User: The target is ribosomal protein S18-alanine N-acetyltransferase from Sellimonas.

Target sequence: MIVRRAREEDAAYIAELEKEIFSDAWSEEGILESMTKGNAWIYVAHAEENSRLLAYVIFYPVLDEGEIARIACAEKARRQGVSSRILQVLEKESAEKGIWLWHLDVRESNEGARAFYIRHGFVQDGIRKAYYDHPREDAVLMTRKLETLSAVHGKNQQI

Starting minibinder: SEKEKLEKLKEELERKSKEIMEEFESKGGKDKEKYRKKIKSLYKEYREKMMSQLSASSREKMLFVLTDVLKKAEKLL

Backbone model:
């Protein structure tokens, strides 16, 4: 499994996965614009060089914080630690850049994703009514505090 | 409309960011930490407005706006 920064040619494949996974898919044009203007950090995972994308993350750094706008995994690649590996890579880059707080929003009904985020150190930080459409649903807002380069004695959770 | 709400938030954010940075420059570029805190507070304010006034379908566009405006301010601080 290879996890790397997305390239411009990956934008079309990310957009294709978006359409497979989400009813409100992000456009290829929007993904490419965020990538080329440097607004977003985008990572992709694939099994081997030139294979299909297994997963991606779209992350917007803002000062010393960041927004995980999307993290998604192809259905056939789920439960293989792909999303966890992407978060590990994103965590290392975040720490190097002085980012110590991540934000995300998730559908209230998405128990699997919420459990995954809790396992990775996120906590619930709020609710936004009727935030999602198709179907209309509340969002759970979650945050994770990161350990920066000022590591504490004996911890291995930066791995 | 959703599009009108997004444009209004964008225009407000751009104006407020410009005001903060003009004050910073008028003071000779001193007290960088004070102005980083003001920009961070502006981010938190408009993130809250994004979540309360827009739907998930506008999230991508508003995140782009937030990062674009605030990244420009951050480069100067």
């Amino acid at each position: 499994m290879i996890v790397r920064r997305a390239r411009e040619e990956d934008a079309a494949y990310i957009a294709e996965l978006e359409k497979e996974i989400f009813s409100d898919a992000w456009s290829e044009e929007g993904i490419l614009e965020s990538m080329t203007k440097g607004n977003a950090w985008i990572y992709v995972a694939h099994a081997e060089e030139n294979s299909r994308l297994l997963a991606y993350v779209i992350f917007y750094p803002v000062l010393d914080e960041g927004e995980i706008a999307r993290i998604a995994c192809a259905e056939k690649a789920r439960r293989q630690g792909v999303s966890s590996r992407i978060l590990q890579v994103l965590e290392k880059e975040s720490a190097e850049k002085g980012i110590w707080l991540w934000h995300l929003d998730v559908r209230e009904s998405n128990e699997g994703a919420r459990a995954f985020y809790i396992r990775h150190g996120f906590v619930q930080d709020g609710i936004r009514k009727a935030y999602y459409d198709h179907p209309r649903e509340d969002a759970v807002l979650m945050t994770r505090k990161l350990e920066t380069l000022s590591a504490v004695h004996g911890k291995n959770q930066q791995i | 409309s959703e599009k009108e709400k997004l444009e209004k938030l964008k225009e407000e954010l751009e104006r407020k960011s410009k005001e903060i940075m003009e004050e910073f420059e008028s003071k000779g570029g001193k007290d960088k930490e004070k102005y980083r805190k003001k920009i961070k507070s502006l981010y938190k304010e408009y993130r809250e407005k994004m979540m309360s006034q827009l739907s998930a379908s506008s999230r991508e566009k508003m995140l782009f706006v937030l990062t674009d405006v605030l990244k420009k301010a951050e480069k100067l601080l």

Expert: Every structure and binding outcome discussed here is computed rather than measured.

User: What consequence do R47M, K71L and E74F together have for binding?

Expert: Predicted binding becomes far weaker. In the starting binder, Arg47 on helix 2 forms a salt bridge with target Glu67 and rests against His103. On helix 3, Lys71 hydrogen-bonds to the target backbone at Lys37 and Gly38, and Glu74 touches target Leu63. Hydrophobic replacements cannot make those polar bonds, which may explain the drop, but the candidate cannot be placed reliably and no single mutation can be blamed. The starting design stays.

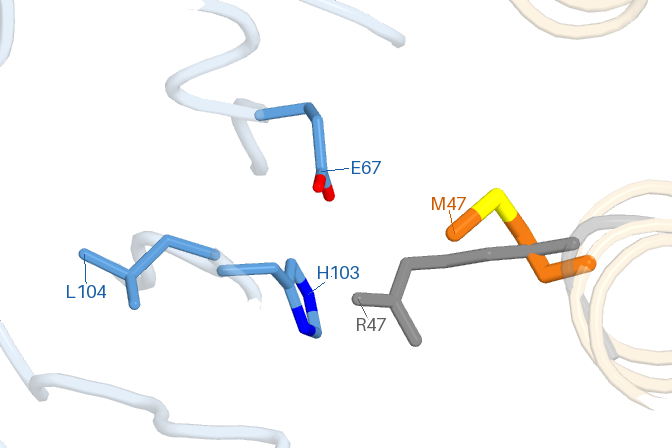
R47M beside target Glu67, His103 and Leu104, with the old side chain gray, the new one orange and target residues blue. Throughout, dashed lines are the polar contacts of just the one model drawn; the text follows the consensus of the predictions, so the two can differ.

User: Estimate whether combining A56G, E60Q and T67S improves, impairs or maintains binding.

Expert: It likely impairs it. Binder Ala56, on helix 3, nestles against target Tyr131 and Tyr132 and shares a backbone hydrogen bond with Tyr131. Glycine holds no lasting contact there, perhaps because it is smaller and more flexible. Binder Gln60 adds hydrogen bonding to target Ser27, and Ser67 still reaches target Asn39 and Tyr60. The lost alanine contacts are a plausible cause, though not an isolated one.

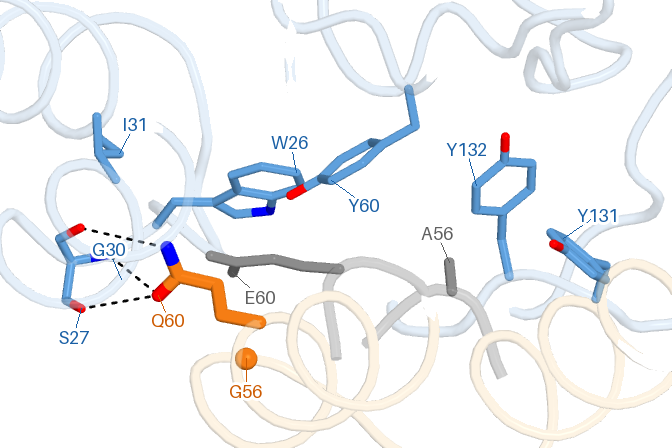
E60Q and A56G with target Trp26, Ser27, Tyr131 and Tyr132.

User: I'm deciding whether to order the E60P variant. Does it bind better or worse than the best design so far?

Expert: Better; predicted binding improves, and E60P is carried forward. Proline lies against target Trp26 as glutamate does, while binder Glu74 gains a hydrogen bond to the backbone of target Leu63. A compact, rigid ring may suit the tryptophan surface, but the local contacts do not settle the reason.

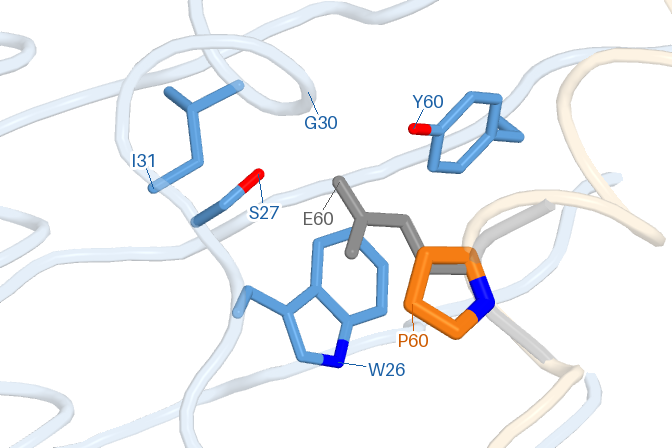
E60P near target Trp26, Ser27, Gly30 and Ile31.

User: Say whether the combination of K44R, P60E and D68S raises binding.

Expert: It doesn't; it lowers predicted binding. Binder Arg44 keeps the lysine's salt bridge to target Glu65, and Glu60 still meets target Trp26. Ser68 gains a hydrogen bond to target Asn39, while binder Lys71 loses its own. Undoing the favorable proline probably contributes, although the other mutations are not separated from it.

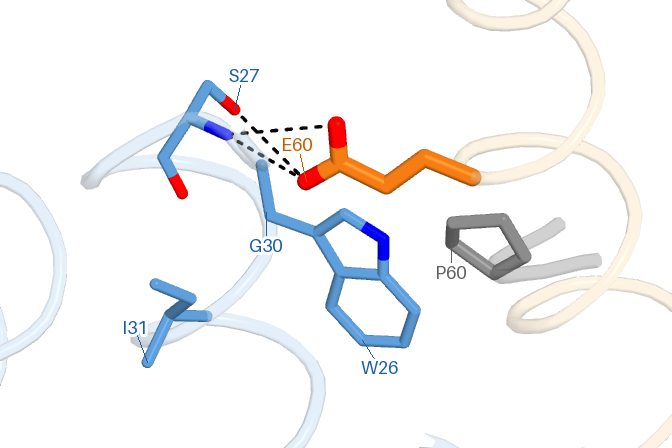
P60E beside target Trp26, Ser27, Gly30 and Ile31.

User: Label the candidate with R36F, I39L and P60E as gain, loss or neutral for binding.

Expert: A predicted gain. Binder Arg36 has no stable partner, whereas Phe36 lies against target Leu63 and Asp64. Leu39 keeps the isoleucine's contact with target Leu63, and Glu60 touches target Gly30 as well as Trp26. Since glutamate on its own ranks below proline, the benefit probably comes from helix 2, perhaps through better covering of the target's leucine. This becomes the best design so far, with Phe36, Leu39 and the original Glu60.

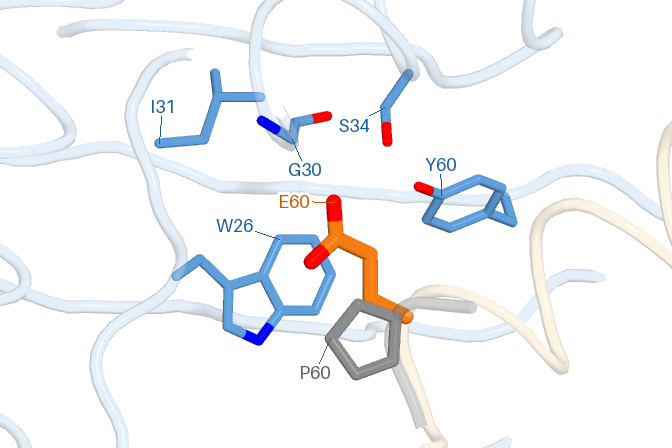
P60E with target Trp26, Gly30, Ile31, Ser34 and Tyr60.

User: What happens to binding with M51F, A56G and E60Q?

Expert: It is predicted to become much weaker. Binder Phe51 keeps the methionine's contacts with target Arg128 and Tyr131 but loses Asp105 and Leu141. Gly56 again lets go of the target's tyrosines, and Gln60 retains only target Trp26. Binder Arg47 also comes close to the like-charged target Arg128. A56G and E60Q have now appeared together in two poorer candidates, which casts suspicion on them without clearing M51F.

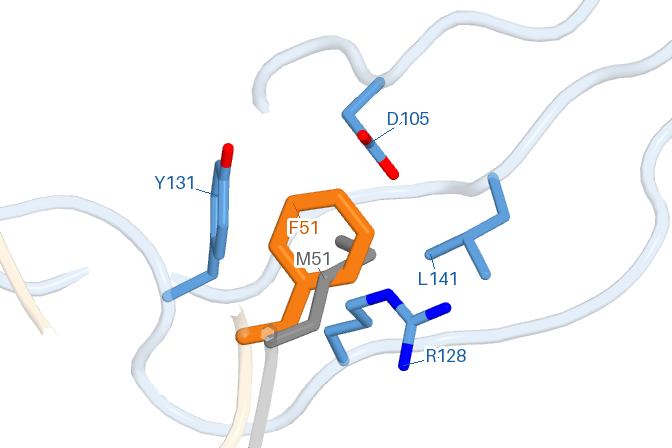
M51F among target Asp105, Arg128, Tyr131 and Leu141.

User: Would you expect E60Y with T67I to improve, impair or maintain binding?

Expert: It likely impairs it severely. In the best design so far, Glu60 sits against target Trp26 and Gly30, and Thr67 against target Asn39 and Tyr60. The candidate has no dependable bound arrangement, so its contacts are unknown. Crowding by the larger side chains is one possible explanation.

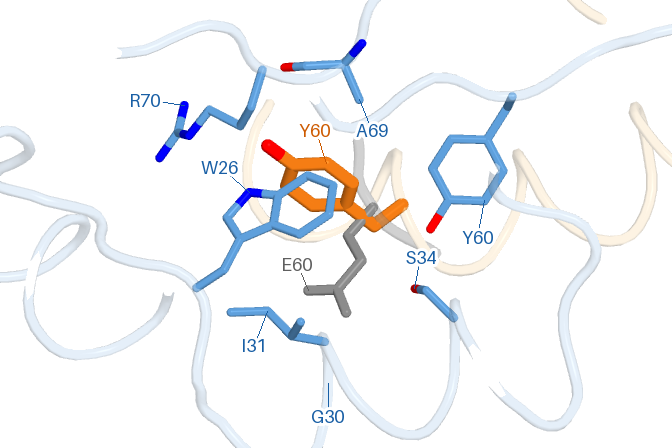
E60Y, laid onto the earlier design's pose, near target Trp26, Gly30, Ile31 and Tyr60.

User: I'm considering ordering L63A with K71Y. Does it bind better or worse than the best design so far?

Expert: Worse; modelled binding drops. The binder's Leu63 spans Tyr60, Glu67 and Ala69 on the target's strands, whereas alanine reaches only Tyr60. Binder Tyr71 stays against target Asn39 but lacks the lysine's hydrogen bond to it. Either the reduced packing or the missing bond could account for the loss.

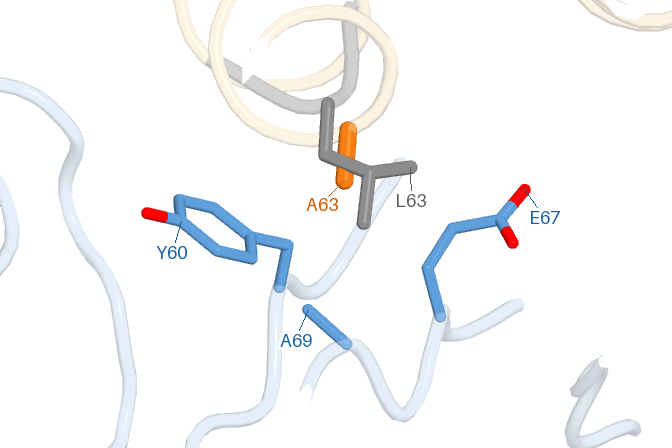
Binder L63A facing target Tyr60, Glu67 and Ala69.

User: Do L39F, K40G and E48L together raise binding?

Expert: They don't; computed binding falls. Binder Lys40 forms salt bridges with target Asp64 and Glu65, while glycine merely grazes target Leu63. Leu48 gives up the glutamate's salt bridge to target Arg128, and Phe39 maintains contact with target Leu63. The lost charge pairs are a likely cause, and glycine may also loosen helix 2.

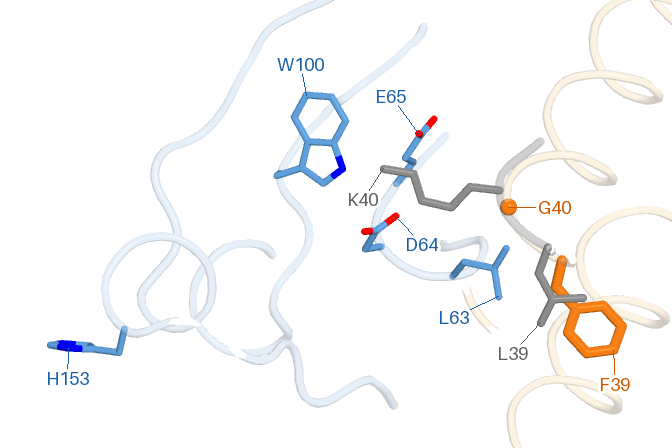
K40G and L39F near target Leu63, Asp64, Glu65 and Trp100.

User: Is F64L a gain, a loss or neutral?

Expert: A large predicted loss. Binder Phe64 covers target Glu33, Lys37 and Gly38, where a helix runs into a loop, and leucine keeps only Glu33. Farther away, binder Met51 parts from target Leu141 and binder Met62 from target Tyr131. As this is a lone mutation, it suggests that the broad aromatic ring seats the binder in a way that a smaller hydrophobic group cannot.

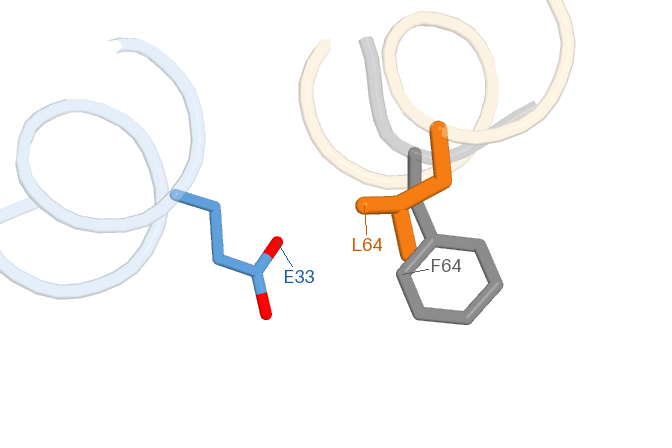
F64L beside target Glu33, with the old binder laid onto the new pose.

User: What consequence do D68S and L70F have for binding?

Expert: Predicted binding becomes stronger, and both mutations are carried forward. Binder Asp68 only brushes target Asn39, but Ser68 hydrogen-bonds to it, as do binder Thr67 and the Phe64 backbone in this candidate. Phe70 meets target Val62 and Leu63 as leucine does, with a larger surface to offer. Either mutation could help, though D68S also appears in an earlier, poorer candidate, so its bond does not guarantee a gain.

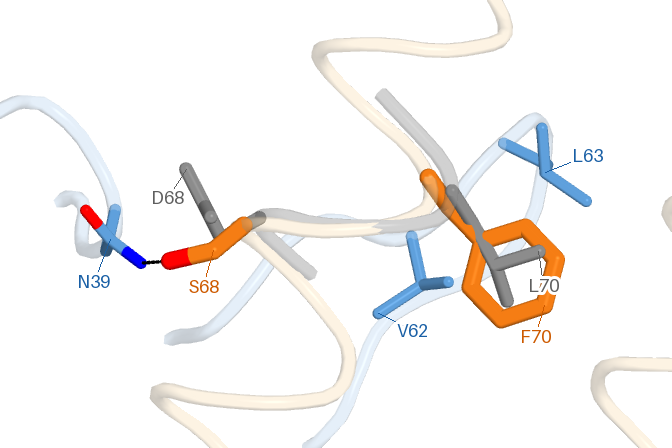
L70F and D68S with target Asn39, Val62 and Leu63.

User: Estimate whether E60L improves, impairs or maintains binding.

Expert: It likely impairs it. Leucine keeps the contact with target Trp26 but trades Gly30 for Ala69. Nearby, binder Phe64 loses its contacts with target Ser34 and Asn39, including the backbone hydrogen bond. Leucine may therefore nudge helix 3 away from its preferred seat.

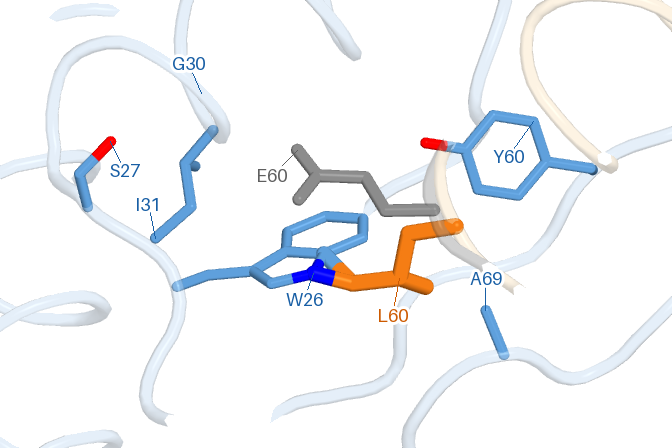
E60L among target Trp26, Gly30, Tyr60 and Ala69.

User: If I order M51G, should I expect better or worse binding than the best design so far?

Expert: Neither; predicted binding is about the same, so Met51 stays. The methionine rests on target Asp105 and Tyr131, whereas glycine scarcely reaches Arg128 and Tyr131. Binder Arg47 switches its salt bridge from target Glu67 to Glu65 and gains a backbone hydrogen bond to target Arg128, despite their like charges. That rearrangement may compensate, or the methionine's packing may simply matter little.

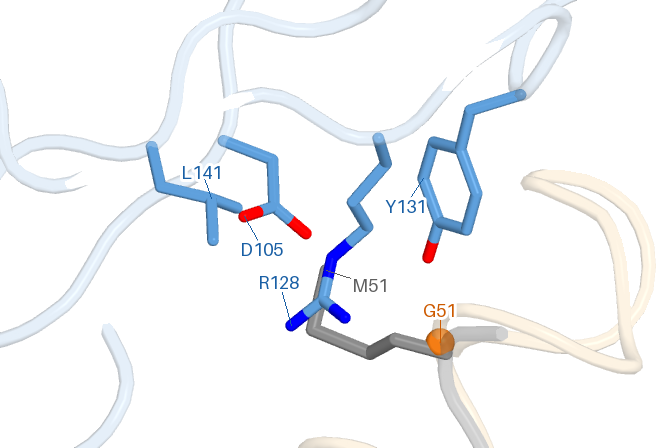
M51G beside target Asp105, Arg128, Tyr131 and Leu141.

User: Say whether combining F36R, Y43L and S55D raises binding.

Expert: It doesn't; it lowers predicted binding sharply. Binder Arg36 loses the phenylalanine's hold on target Leu63 and Asp64. Tyr43 lies against target Val62 and Glu65 and hydrogen-bonds to Glu67, while its leucine replacement touches only target Leu63. In the binder's loop, Asp55 brings a negative charge near target Asp133, which serine only skims. Each change looks unfavorable, but their shares cannot be separated.

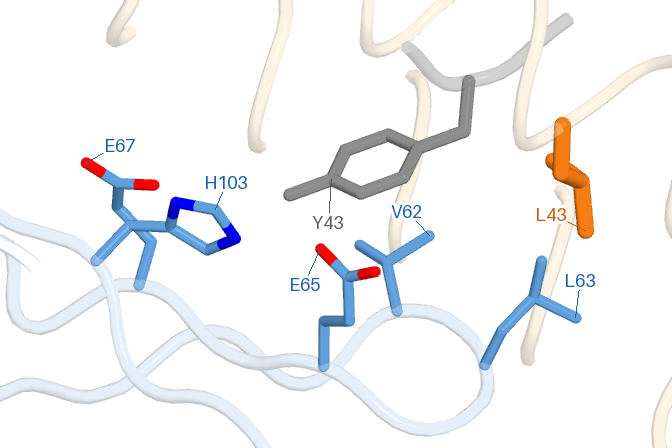
Y43L with target Val62, Leu63, Glu65 and Glu67.

User: Label the candidate with R47H, F64K and F70I as gain, loss or neutral.

Expert: A loss, predicted to be large. Binder His47 makes a hydrogen bond to target Glu67 in place of the arginine's salt bridge. Lys64 pairs with target Glu33 but gives up the phenylalanine's contacts with Lys37 and Asn39. Ile70 still meets target Val62 and Leu63. Given the F64L result, losing that ring probably contributes, even with a new salt bridge in its place.

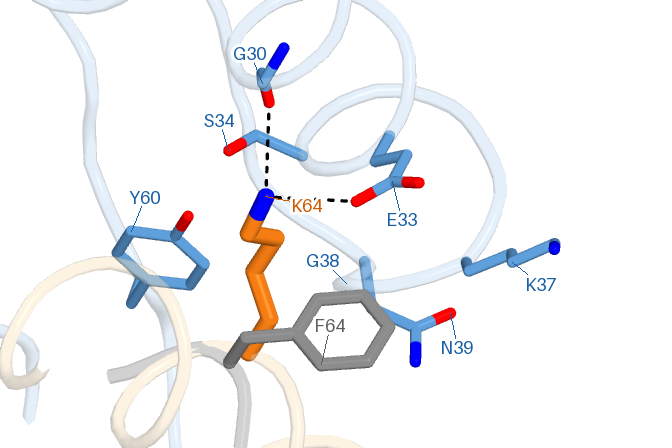
F64K near target Gly30, Glu33, Ser34, Lys37 and Asn39.

User: What consequence does L39F alone have for binding?

Expert: Essentially none in the predictions, so Leu39 stays. Phenylalanine sits more fully against target Leu63, and binder Glu74 gains a hydrogen bond to that residue's backbone, but binder Lys40 loses contact with it. These shifts may cancel. The result also points toward K40G or E48L as the trouble in the earlier candidate containing L39F.

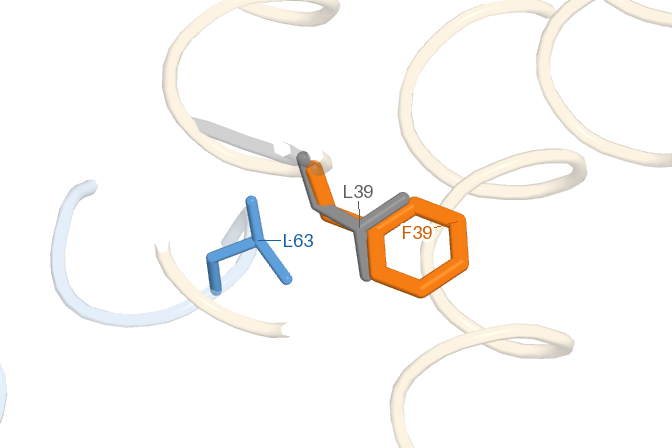
L39F beside target Leu63.

User: Which design ranks best overall?

Expert: The one carrying R36F, I39L, D68S and L70F, whose predicted binding is far better than the start's, with a confidently modelled interface.

Its sequence: SEKEKLEKLKEELERKSKEIMEEFESKGGKDKEKYFKKLKSLYKEYREKMMSQLSASSREKMLFVLTSVFKKAEKLL

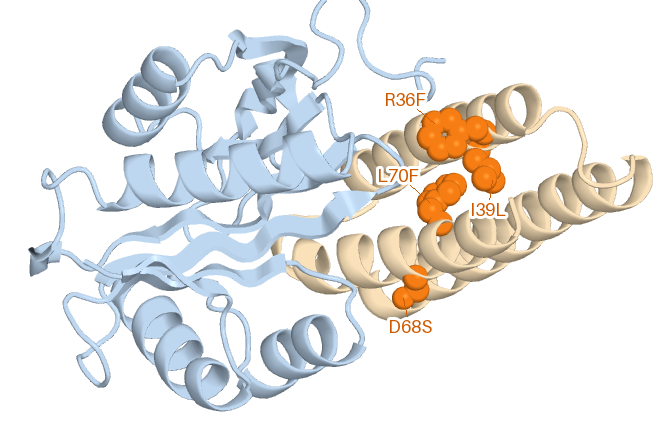
The whole final complex, with the target pale blue, the binder pale orange and side chains that differ from the start as orange spheres.

User: What does this target want from a binder?

Expert: The predictions favor aromatic packing supported by well-matched polar groups. The clearest case is binder Phe64, against the target's Glu33 to Asn39 stretch. Evidence from grouped mutations favors binder Phe36, Tyr43 and Phe70 around target Val62 and Leu63, binder Leu63 on the target's strands, and Ala56 beside target Tyr131. Positive side chains at binder positions 40, 47 and 59 complement target Asp64, Glu65, Glu67 and Asp105, while the small hydroxyl-bearing Thr67 and Ser68 bond to target Asn39.

Binder position 39 tolerates phenylalanine and position 51 glycine, whereas position 60 is selective, accepting glutamate or proline over leucine. The predictions argue against removing the Phe64 ring and, less directly, against glycine at binder positions 40 or 56, hydrophobic replacements for salt-bridging residues, and a negative charge next to target Asp133.